# Changing a nanobody against a bacterial PTS EIIA domain

The target was a bacterial PTS EIIA type-4 domain-containing protein, possibly represented here by just one domain. Its binding site combined exposed strand backbone, acidic loops and neighbouring helices. Nothing was measured in the laboratory: all structures and binding outcomes were computational predictions.

Target sequence: MTRALLITHGDLAQGLLSAATQIVGPITDVDCLSNRGLSRDELVLRIGEWLDRDEDPVLLLVDFPGSSCHISSSIALRTRPGRAPLLCGVNLMMLVGLVNKRHELSGDELSQACLESARRSLQCKETSA

Starting nanobody: QVQLQESGGGLVQAGGSLRLSCAASGRTISTFAMGWFRQAPGKEREFVAAINWNGGITYDADSVKGRFAISRDNAKNTVYLQMNSLKPEDTAVYYCAANPYGSISIRPSSYDYWGQGTQVTVSS

Folding the sequences together gives this model.
């Protein structure tokens, strides 16, 4: 079953995991890493160490494109070709989708399903005239 | 770097109770998930219990469910395992383990820091 790491600013990763737990019940093997207090080198190192824990399938979820979290994750993956898909723009439904689908899907199929869940959660109801 | 030190093990009669403690030093564990594992002679290390970073979620192995309770005191940087209704098959070395990334896991590979272990022996 795929392990995931949320890499974000502040407490966003823990907040997302807490909210997802309220929706789907206890969640295992979805970890959190904040860039708070870490240099780029330290963040890269910790992402790499997490990736190297075992050879199980993994998925990285970062806050937004171009962030230090995104850049550090890309650097950690540069020396680990093919190790993990990297998704940007993490939101609550991306995480709920991951938990619901990781039993059946992995790799690129899982990452596309998570992305679809995230995108479908972004809606705007226009005001009627 | 985090150092973990277990205490509270010993010899106890079947049906008795023990409370294990795991004191952490070097870093605060307030954002860590913590776990207890055990290893009996000739057996693989097995999962016992885990607790998430804020103590809101616990998960217990079926073999100890209802008898053991994991808890934490972040102000003391310490994790506990209350063991009640002990059986001879609970005899093992008990290890405290820490996941600095905060999630509960039954996988030993998800825990980066380990204590030296404390022996628990349950006599019949």
């Amino acid at each position: 079953m795929t392990r995931a790491l949320l890499i974000t600013h502040g407490d966003l990763a823990q907040g997302l995991l807490s909210a997802a737990t309220q929706i789907v019940g206890p969640i295992t093997d979805v970890d959190c890493l904040s860039n708070r207090g870490l240099s780029r080198d330290e963040l890269v190192l910790r992402i790499g160490e997490w990736l190297d824990r075992d050879e199980d399938p993994v998925l990285l979820l970062v806050d937004f494109p171009g962030s230090s979290c995104h850049i550090s994750s890309s650097i950690a993956l540069r020396t680990r070709p093919g190790r993990a898909p990297l998704l940007c723009g993490v939101n609550l439904m991306m995480l709920v989708g991951l938990v619901n689908k990781r039993h059946e899907l992995s790799g690129d199929e899982l990452s596309q399903a998570c992305l679809e869940s995230a995108r479908r959660s972004l809606q705007c109801k226009e005001t009627s005239a | 770097q985090v150092q973990l030190q277990e205490s509270g093990g010993g010899l106890v009669q079947a049906g008795g109770s023990l409370r294990l403690s795991c004191a952490a030093s070097g870093r605060t564990i307030s954002t860590f998930a913590m776990g207890w594992f055990r290893q009996a002679p000739g057996k693989e290390r097995e999962f016992v219990a885990a607790i998430n970073w804020n103590g809101g979620i616990t998960y217990d192995a079926d073999s100890v469910k209802g008898r053991f309770a994991i808890s934490r005191d972040n102000a003391k940087n310490t994790v506990y395992l209350q063991m009640n209704s002990l059986k001879p098959e609970d005899t093992a070395v008990y290890y405290c383990a820490a996941n600095p990334y905060g999630s509960i896991s039954i996988r030993p590979s998800s825990y980066d820091y380990w204590g030296q272990g404390t022996q628990v022996t349950v006599s019949s």

Residues are numbered sequentially along each chain, without an antibody numbering scheme. The nanobody's CDR3 loop ran along the target from Asp29 to Leu33, also reaching its helix at Trp50 and Arg53 and its loop at Asp54 and Asp56. CDR2 rested on target Gln14, Leu17, Thr21 and Pro26. Each variant changed the best nanobody so far, the incumbent, and was compared with it.

## Y101P and S103T

In CDR3, Tyr101 packed against target Asp31, Leu33, Trp50 and Arg53, paired backbones with Cys32, and hydrogen-bonded to the backbone of Arg46. Nearby Ser103 lay against target Val30 and Asp31, bonding to the latter through both backbone and side chain.

Replacing them with proline and threonine put the variant far behind in the prediction. No reliable bound arrangement emerged. Proline lacks a backbone NH and might have disrupted the pairing, although the changes were not separated.

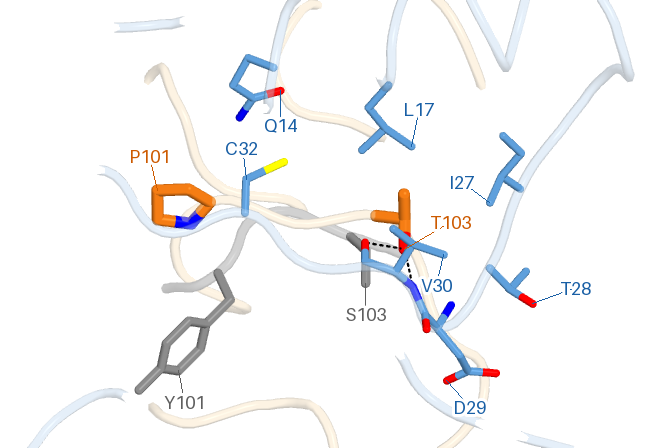
Y101P and S103T near target Asp29, Val30 and Cys32, with old side chains in gray, new ones in orange and target residues in blue. Throughout, dashed lines are the polar contacts of just the one model drawn; some don't hold up in repeat predictions, and the text doesn't count them.

## S109Y

Ser109 of CDR3 hydrogen-bonded to target Asp54. With tyrosine there, the nanobody was predicted to bind much worse.

The ring packed on Asp54 and the hydrogen bond moved to target Asp56, while the nanobody's Arg107 lost its bond to the backbone of target Met1. A large residue may have disturbed this compact polar network.

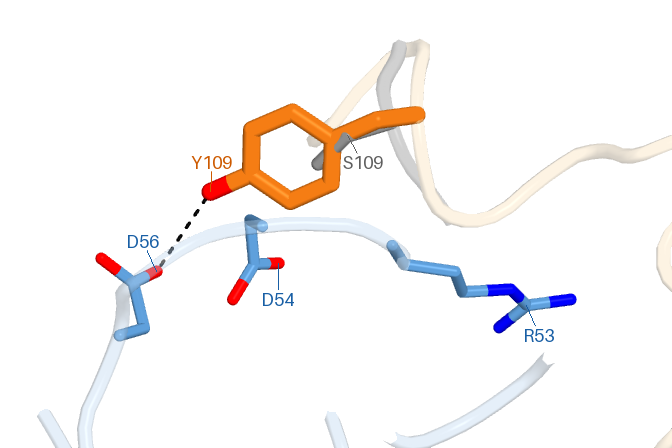
S109Y with target Arg53, Asp54 and Asp56.

## Y101H

Histidine offered a smaller ring in place of Tyr101, which spanned the target's strand and adjacent helix. This variant was expected to be a far weaker binder.

His101 kept the packing on target Asp31 and the backbone pairing with Cys32, and added a bond to that backbone. It no longer reached Leu33, Arg46, Trp50 or Arg53, suggesting that holding the strand alone was insufficient.

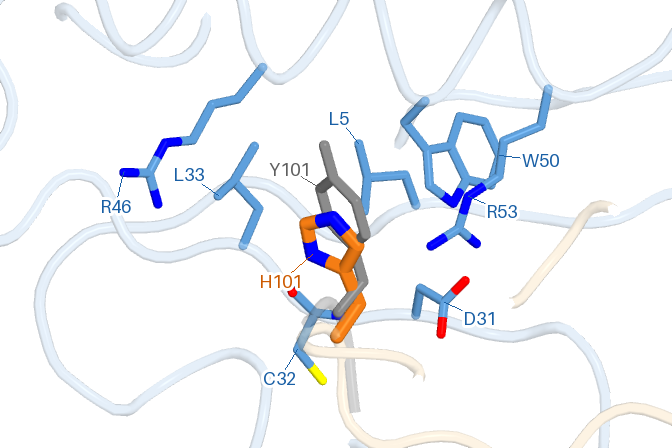
Y101H among target Asp31, Cys32, Leu33, Arg46, Trp50 and Arg53.

## N99S and S103I

Asn99 of CDR3 hydrogen-bonded to target Asp31 and Arg53, and Ser103 also held Asp31. Serine at 99 with isoleucine at 103 came out far behind in the prediction.

The complex could not be modelled with confidence. Serine may have been too short to bridge the charged pair, or isoleucine too bulky beside the strand.

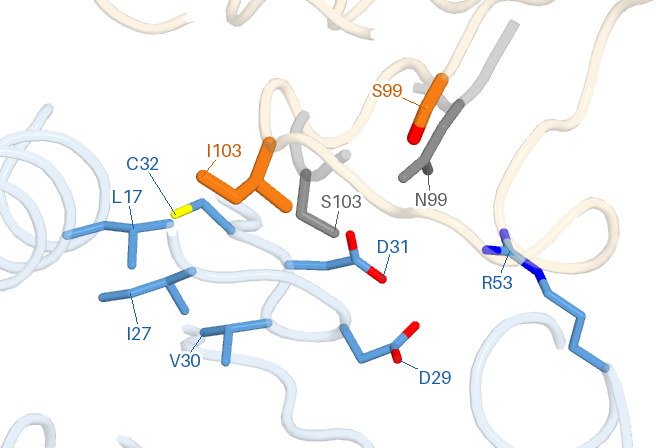
N99S and S103I near target Val30, Asp31 and Arg53.

## N99Y and Y101L

These changes replaced the asparagine linking target Asp31 to Arg53 and the tyrosine reaching Leu33 and Trp50. Predicted binding was worse.

Tyr99 bonded to and packed on Asp31 but missed Arg53, and Leu101 touched only Asp31. The nanobody's Trp53 left target Gln14 and Leu17, while its Tyr59 and Ile106 met target Thr28. The binder seemed to have shifted, gaining less than it gave up.

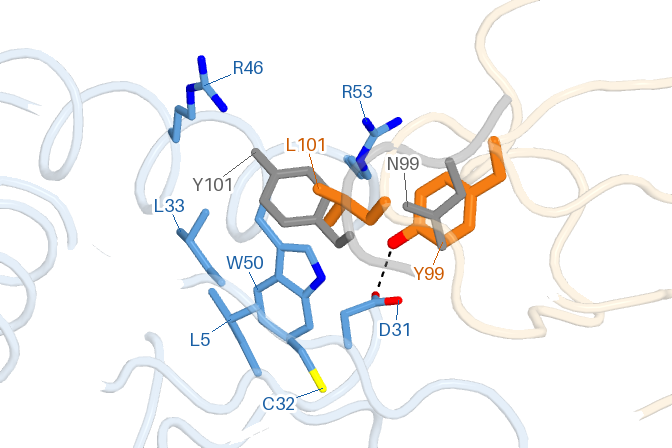
N99Y and Y101L with target Asp31, Leu33, Trp50 and Arg53.

## Y101L

Here leucine alone replaced Tyr101, the residue lying against target Asp31, Leu33, Trp50 and Arg53. The prediction was for much weaker binding, with no dependable placement on the target.

Hydrophobicity apparently could not substitute for tyrosine's flat ring and hydroxyl. The milder loss in the preceding variant suggested that Tyr99 had partly compensated.

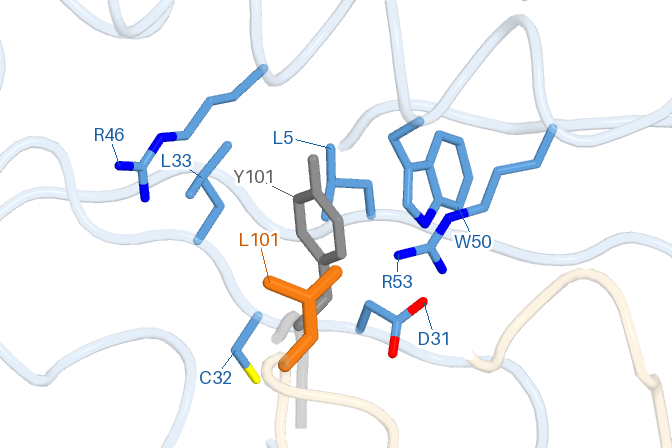
Y101L beside target Asp31, Leu33, Arg46, Trp50 and Arg53.

## T28S and I104M

The nanobody's Thr28, in CDR1, had no lasting target contact. Ile104, in CDR3, packed on the target's own Thr28 and paired backbones with Asp29. With serine and methionine in their places, the variant came out ahead in the prediction and became the incumbent.

Ser28 made no steady contact either, and Met104 kept the backbone pairing but lost the packing. These contacts did not explain the gain, and neither change could be credited alone.

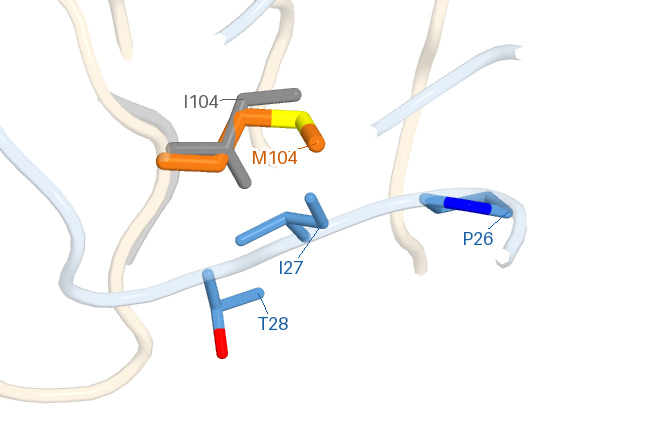
I104M near target Pro26, Ile27 and Thr28.

## I57L

Ile57 of CDR2 rested on target Thr21 and Pro26. Its isomer leucine was predicted to make the nanobody bind worse.

Leu57 touched Thr21 but no longer Pro26. With size and hydrophobicity preserved, the different branching may have fitted this surface less comfortably.

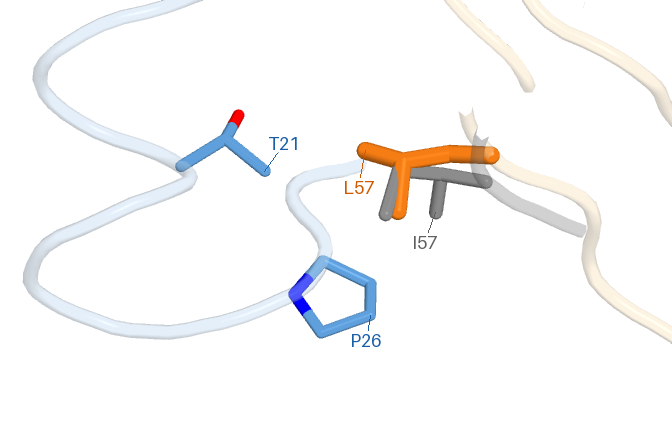
I57L with target Thr21 and Pro26.

## S103N

In the incumbent, Ser103 packed on target Val30 and Asp31 and hydrogen-bonded to Asp31 and the Val30 backbone. Asparagine left predicted binding about the same, and was not kept.

Asn103 reached target Leu17 and the Ile27 backbone, retaining the Val30 bond and its own backbone bond to Asp31. These additions may have merely offset the lost packing and side-chain bond to Asp31.

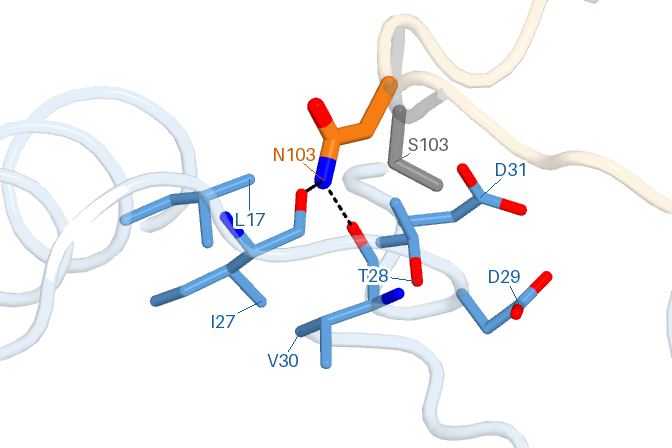
S103N among target Leu17, Ile27, Val30 and Asp31.

## N99K

Lysine replaced Asn99, the neutral link between target Asp31 and Arg53. The result was expected to be a much weaker binder, and its position on the target was uncertain.

An amide can donate a hydrogen bond to aspartate and accept one from arginine. Lysine, longer and positively charged, might have suited Asp31 but probably not Arg53.

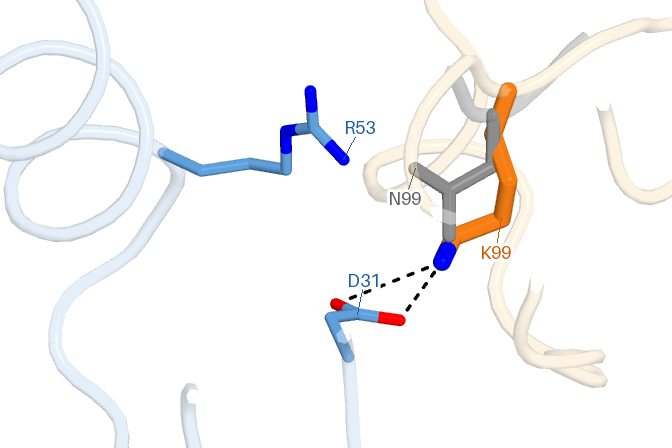
N99K with target Asp31 and Arg53.

## Y101R and S109R

Arginines replaced Tyr101, which packed on target Trp50 and Arg53, and Ser109, which bonded to target Asp54. The variant fell far behind in the prediction.

No trustworthy complex was obtained. Arg109 might have complemented the acidic loop, but Arg101 would have brought positive charge near target Arg46 and Arg53. Losing the tyrosine could itself have been enough.

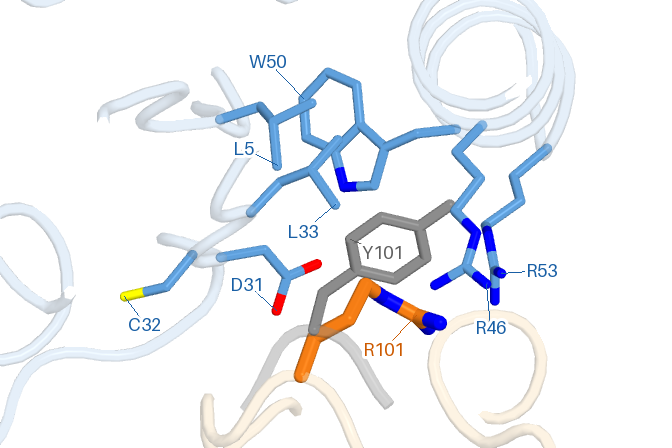
Y101R near target Asp31, Arg46, Trp50 and Arg53.

## I57S and I106P

Ile57 in CDR2 contacted target Thr21 and Pro26, whereas Ile106 in CDR3 had no consistent partner. Changed to serine and proline respectively, they gave a variant predicted to bind better, and it took over as the incumbent.

Ser57 only grazed its partners, while Pro106 packed on target Thr28. Proline may also have stiffened CDR3 in a useful shape, though its contribution was not isolated. Close packing at 57 appeared dispensable here, so leucine's earlier setback may have reflected awkward fit more than a missing contact.

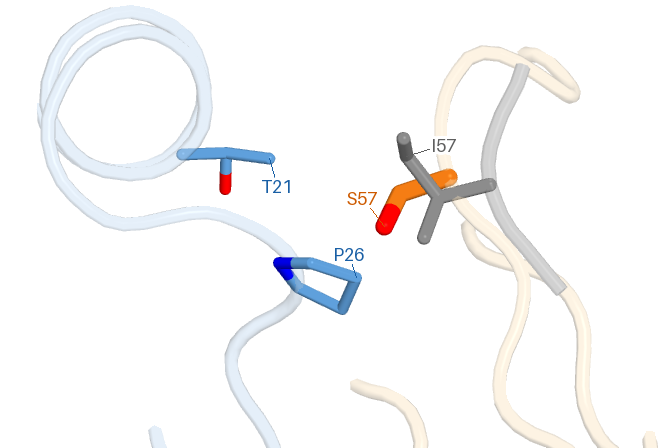
I57S beside target Thr21 and Pro26.

## S110G

Ser110 of CDR3 bonded to target Arg53 through its backbone. Removing the side chain made little difference to predicted binding, and the incumbent stayed.

Gly110 preserved the bond, and neighbouring Ser109 gained packing on target Asp54. The serine side chain at 110 seemed to contribute little.

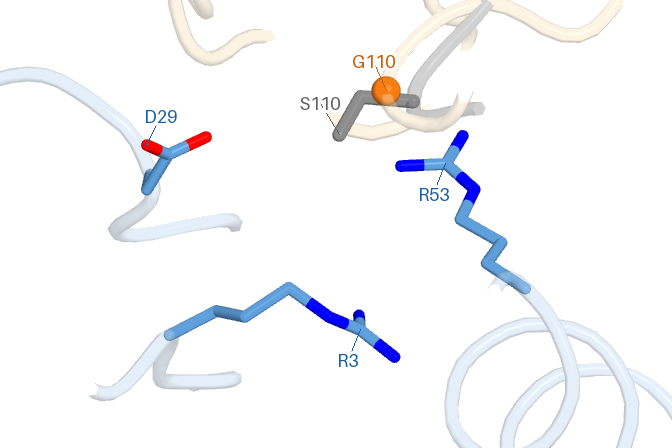
S110G with target Arg3, Asp29 and Arg53.

## N99L and S109G

Asn99 bonded to target Asp31 and Arg53, and Ser109 to target Asp54. Substituting leucine and glycine left the variant far behind in the prediction.

It had no convincing bound model. Neither replacement offered a hydrogen-bonding side chain, a plausible handicap on so charged a surface, but their individual effects were unknown.

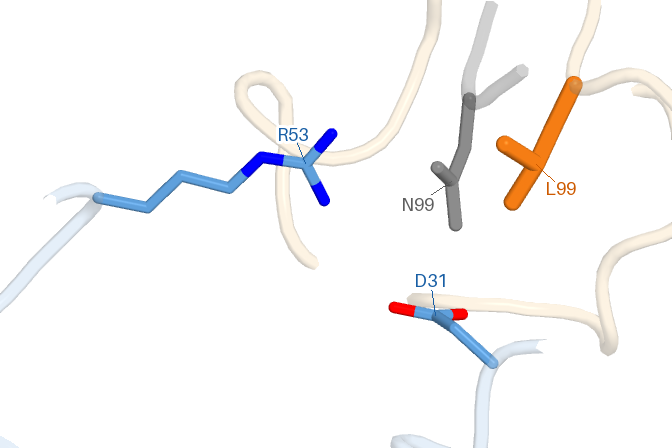
N99L near target Asp31 and Arg53.

## S103G and M104K

Ser103 now bonded to the backbones of target Asp29 and Val30, packed on Val30 and Asp31, and used its own backbone to hold Asp31. Met104 paired backbones with target Asp29. With glycine and lysine at these positions, the variant finished roughly level in the prediction and was not adopted.

Gly103 retained only the backbone bond to Asp31. Lys104 kept the pairing and added a bond to the backbone of target Ile27. The changes could have been individually neutral or could have cancelled out.

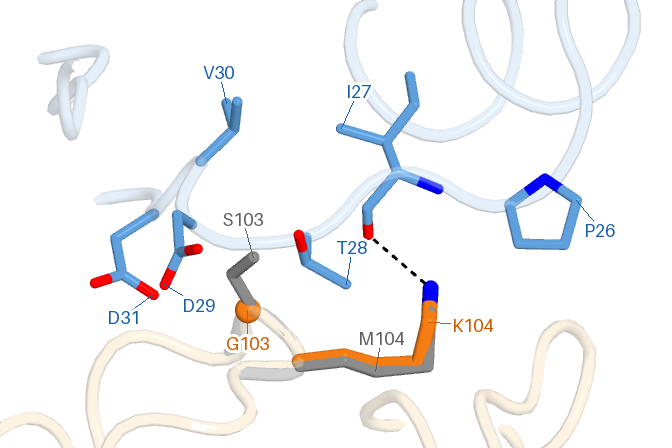
S103G and M104K along target Ile27, Asp29, Val30 and Asp31.

## N99R and Y101L

Arginine replaced the Asn99 bridge between target Asp31 and Arg53, and leucine replaced the broadly packed Tyr101. This nanobody was predicted to bind far worse.

Arg99 formed a salt bridge with Asp31, but neither new residue reached Arg53, and Leu101 touched only Asp31. The nanobody's Trp53 lost target Gln14 and Leu17, and its Ser103 stopped packing on target Val30. The salt bridge evidently did not make up for these losses.

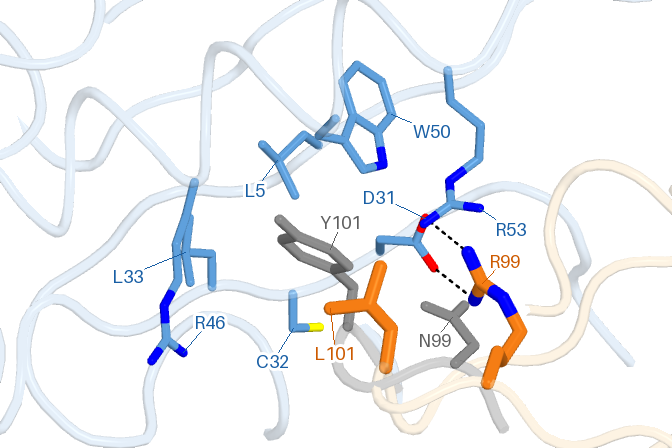
N99R and Y101L among target Asp31, Leu33, Trp50 and Arg53.

## S103G

This variant changed only Ser103, removing the side chain that lay against target Val30 and Asp31 and bonded to the strand backbone. It was expected to be a stronger binder and became the incumbent.

Gly103 kept just its backbone bond to Asp31, so added contacts could not explain the gain. Glycine may have let the loop settle with less strain. The comparison also suggested that M104K had earlier cancelled this benefit, despite its extra hydrogen bond.

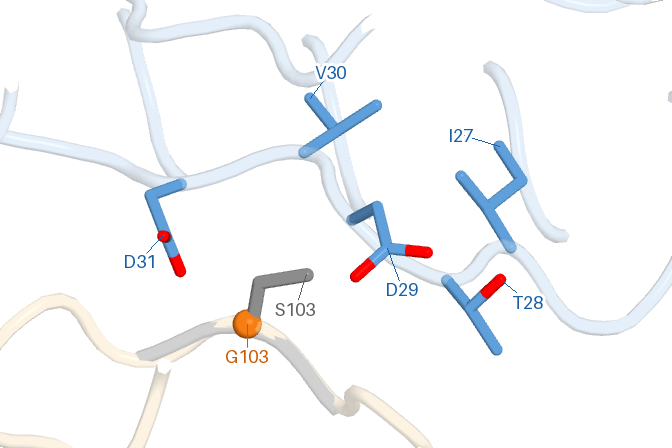
S103G beside target Asp29, Val30 and Asp31.

## N99Y and S109Y

Tyrosines replaced Asn99, bonded to target Asp31 and Arg53, and Ser109, bonded to target Asp54. In the prediction, the pair came out far behind.

Tyr99 bonded to target Asp31 and Trp50 and packed on Asp31 and Arg53, while Tyr101 gained a bond to the Trp50 backbone. Tyr109 only packed on Asp54. Elsewhere, the nanobody's Ser105 lost its bond to target Asp29, and its Arg107 lost contact with target Met1 and Arg3. The echo of S109Y alone suggested that bulk at 109 was at least partly responsible.

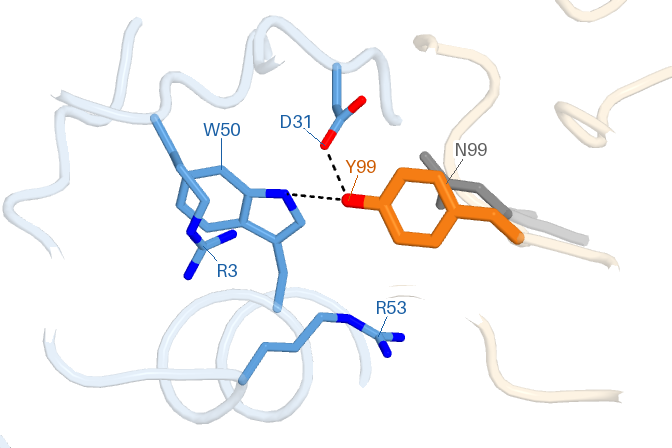
N99Y with target Arg3, Asp31, Trp50 and Arg53.

## The resulting nanobody

The best design carried T28S, I57S, S103G, I104M and I106P. It was predicted to bind far better than the starting nanobody, and its interface was modelled with confidence.

Final sequence: QVQLQESGGGLVQAGGSLRLSCAASGRSISTFAMGWFRQAPGKEREFVAAINWNGGSTYDADSVKGRFAISRDNAKNTVYLQMNSLKPEDTAVYYCAANPYGGMSPRPSSYDYWGQGTQVTVSS

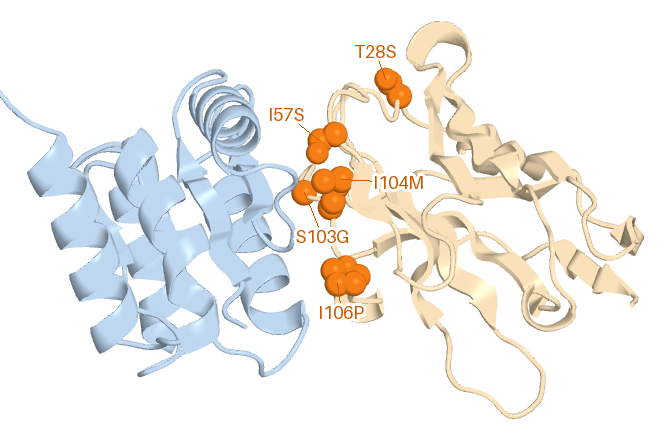
The whole final complex, with the target in pale blue, the nanobody in pale orange and side chains that differ from the start as orange spheres.

## What this target wants from a binder

The predictions favored a CDR3 that followed the target backbone from Asp29 to Cys32 while gripping the adjacent helix. Tyrosine at 101 was central, reaching target Leu33, Arg46, Trp50 and Arg53, and every variant replacing it fell behind. Position 99 favored asparagine, a compact neutral bridge between target Asp31 and Arg53. At 109, a small polar serine suited target Asp54.

Glycine was preferred at 103, while 104 and 110 contacted the target through their backbones and allowed some variation. Met104 and Pro106 belonged to favored pairs of changes, as did Ser28 and Ser57, without individual proof of benefit.

Other nanobody contacts were present in the final model but never tested by substitution. Arg107 formed salt bridges with target Asp29, Asp54 and Asp56, Asp112 paired with target Arg53, and Ser105 bonded to target Asp29. In CDR2, Trp53 packed on target Gln14 and Leu17, and Tyr59 on target Thr28.

The predictions argued against replacing Tyr101, putting lysine at 99, adding bulk at 109 or using leucine at 57. They also cautioned against judging a change by its new contacts, since an extra hydrogen bond or salt bridge often accompanied no improvement, while removing the side chain at 103 helped.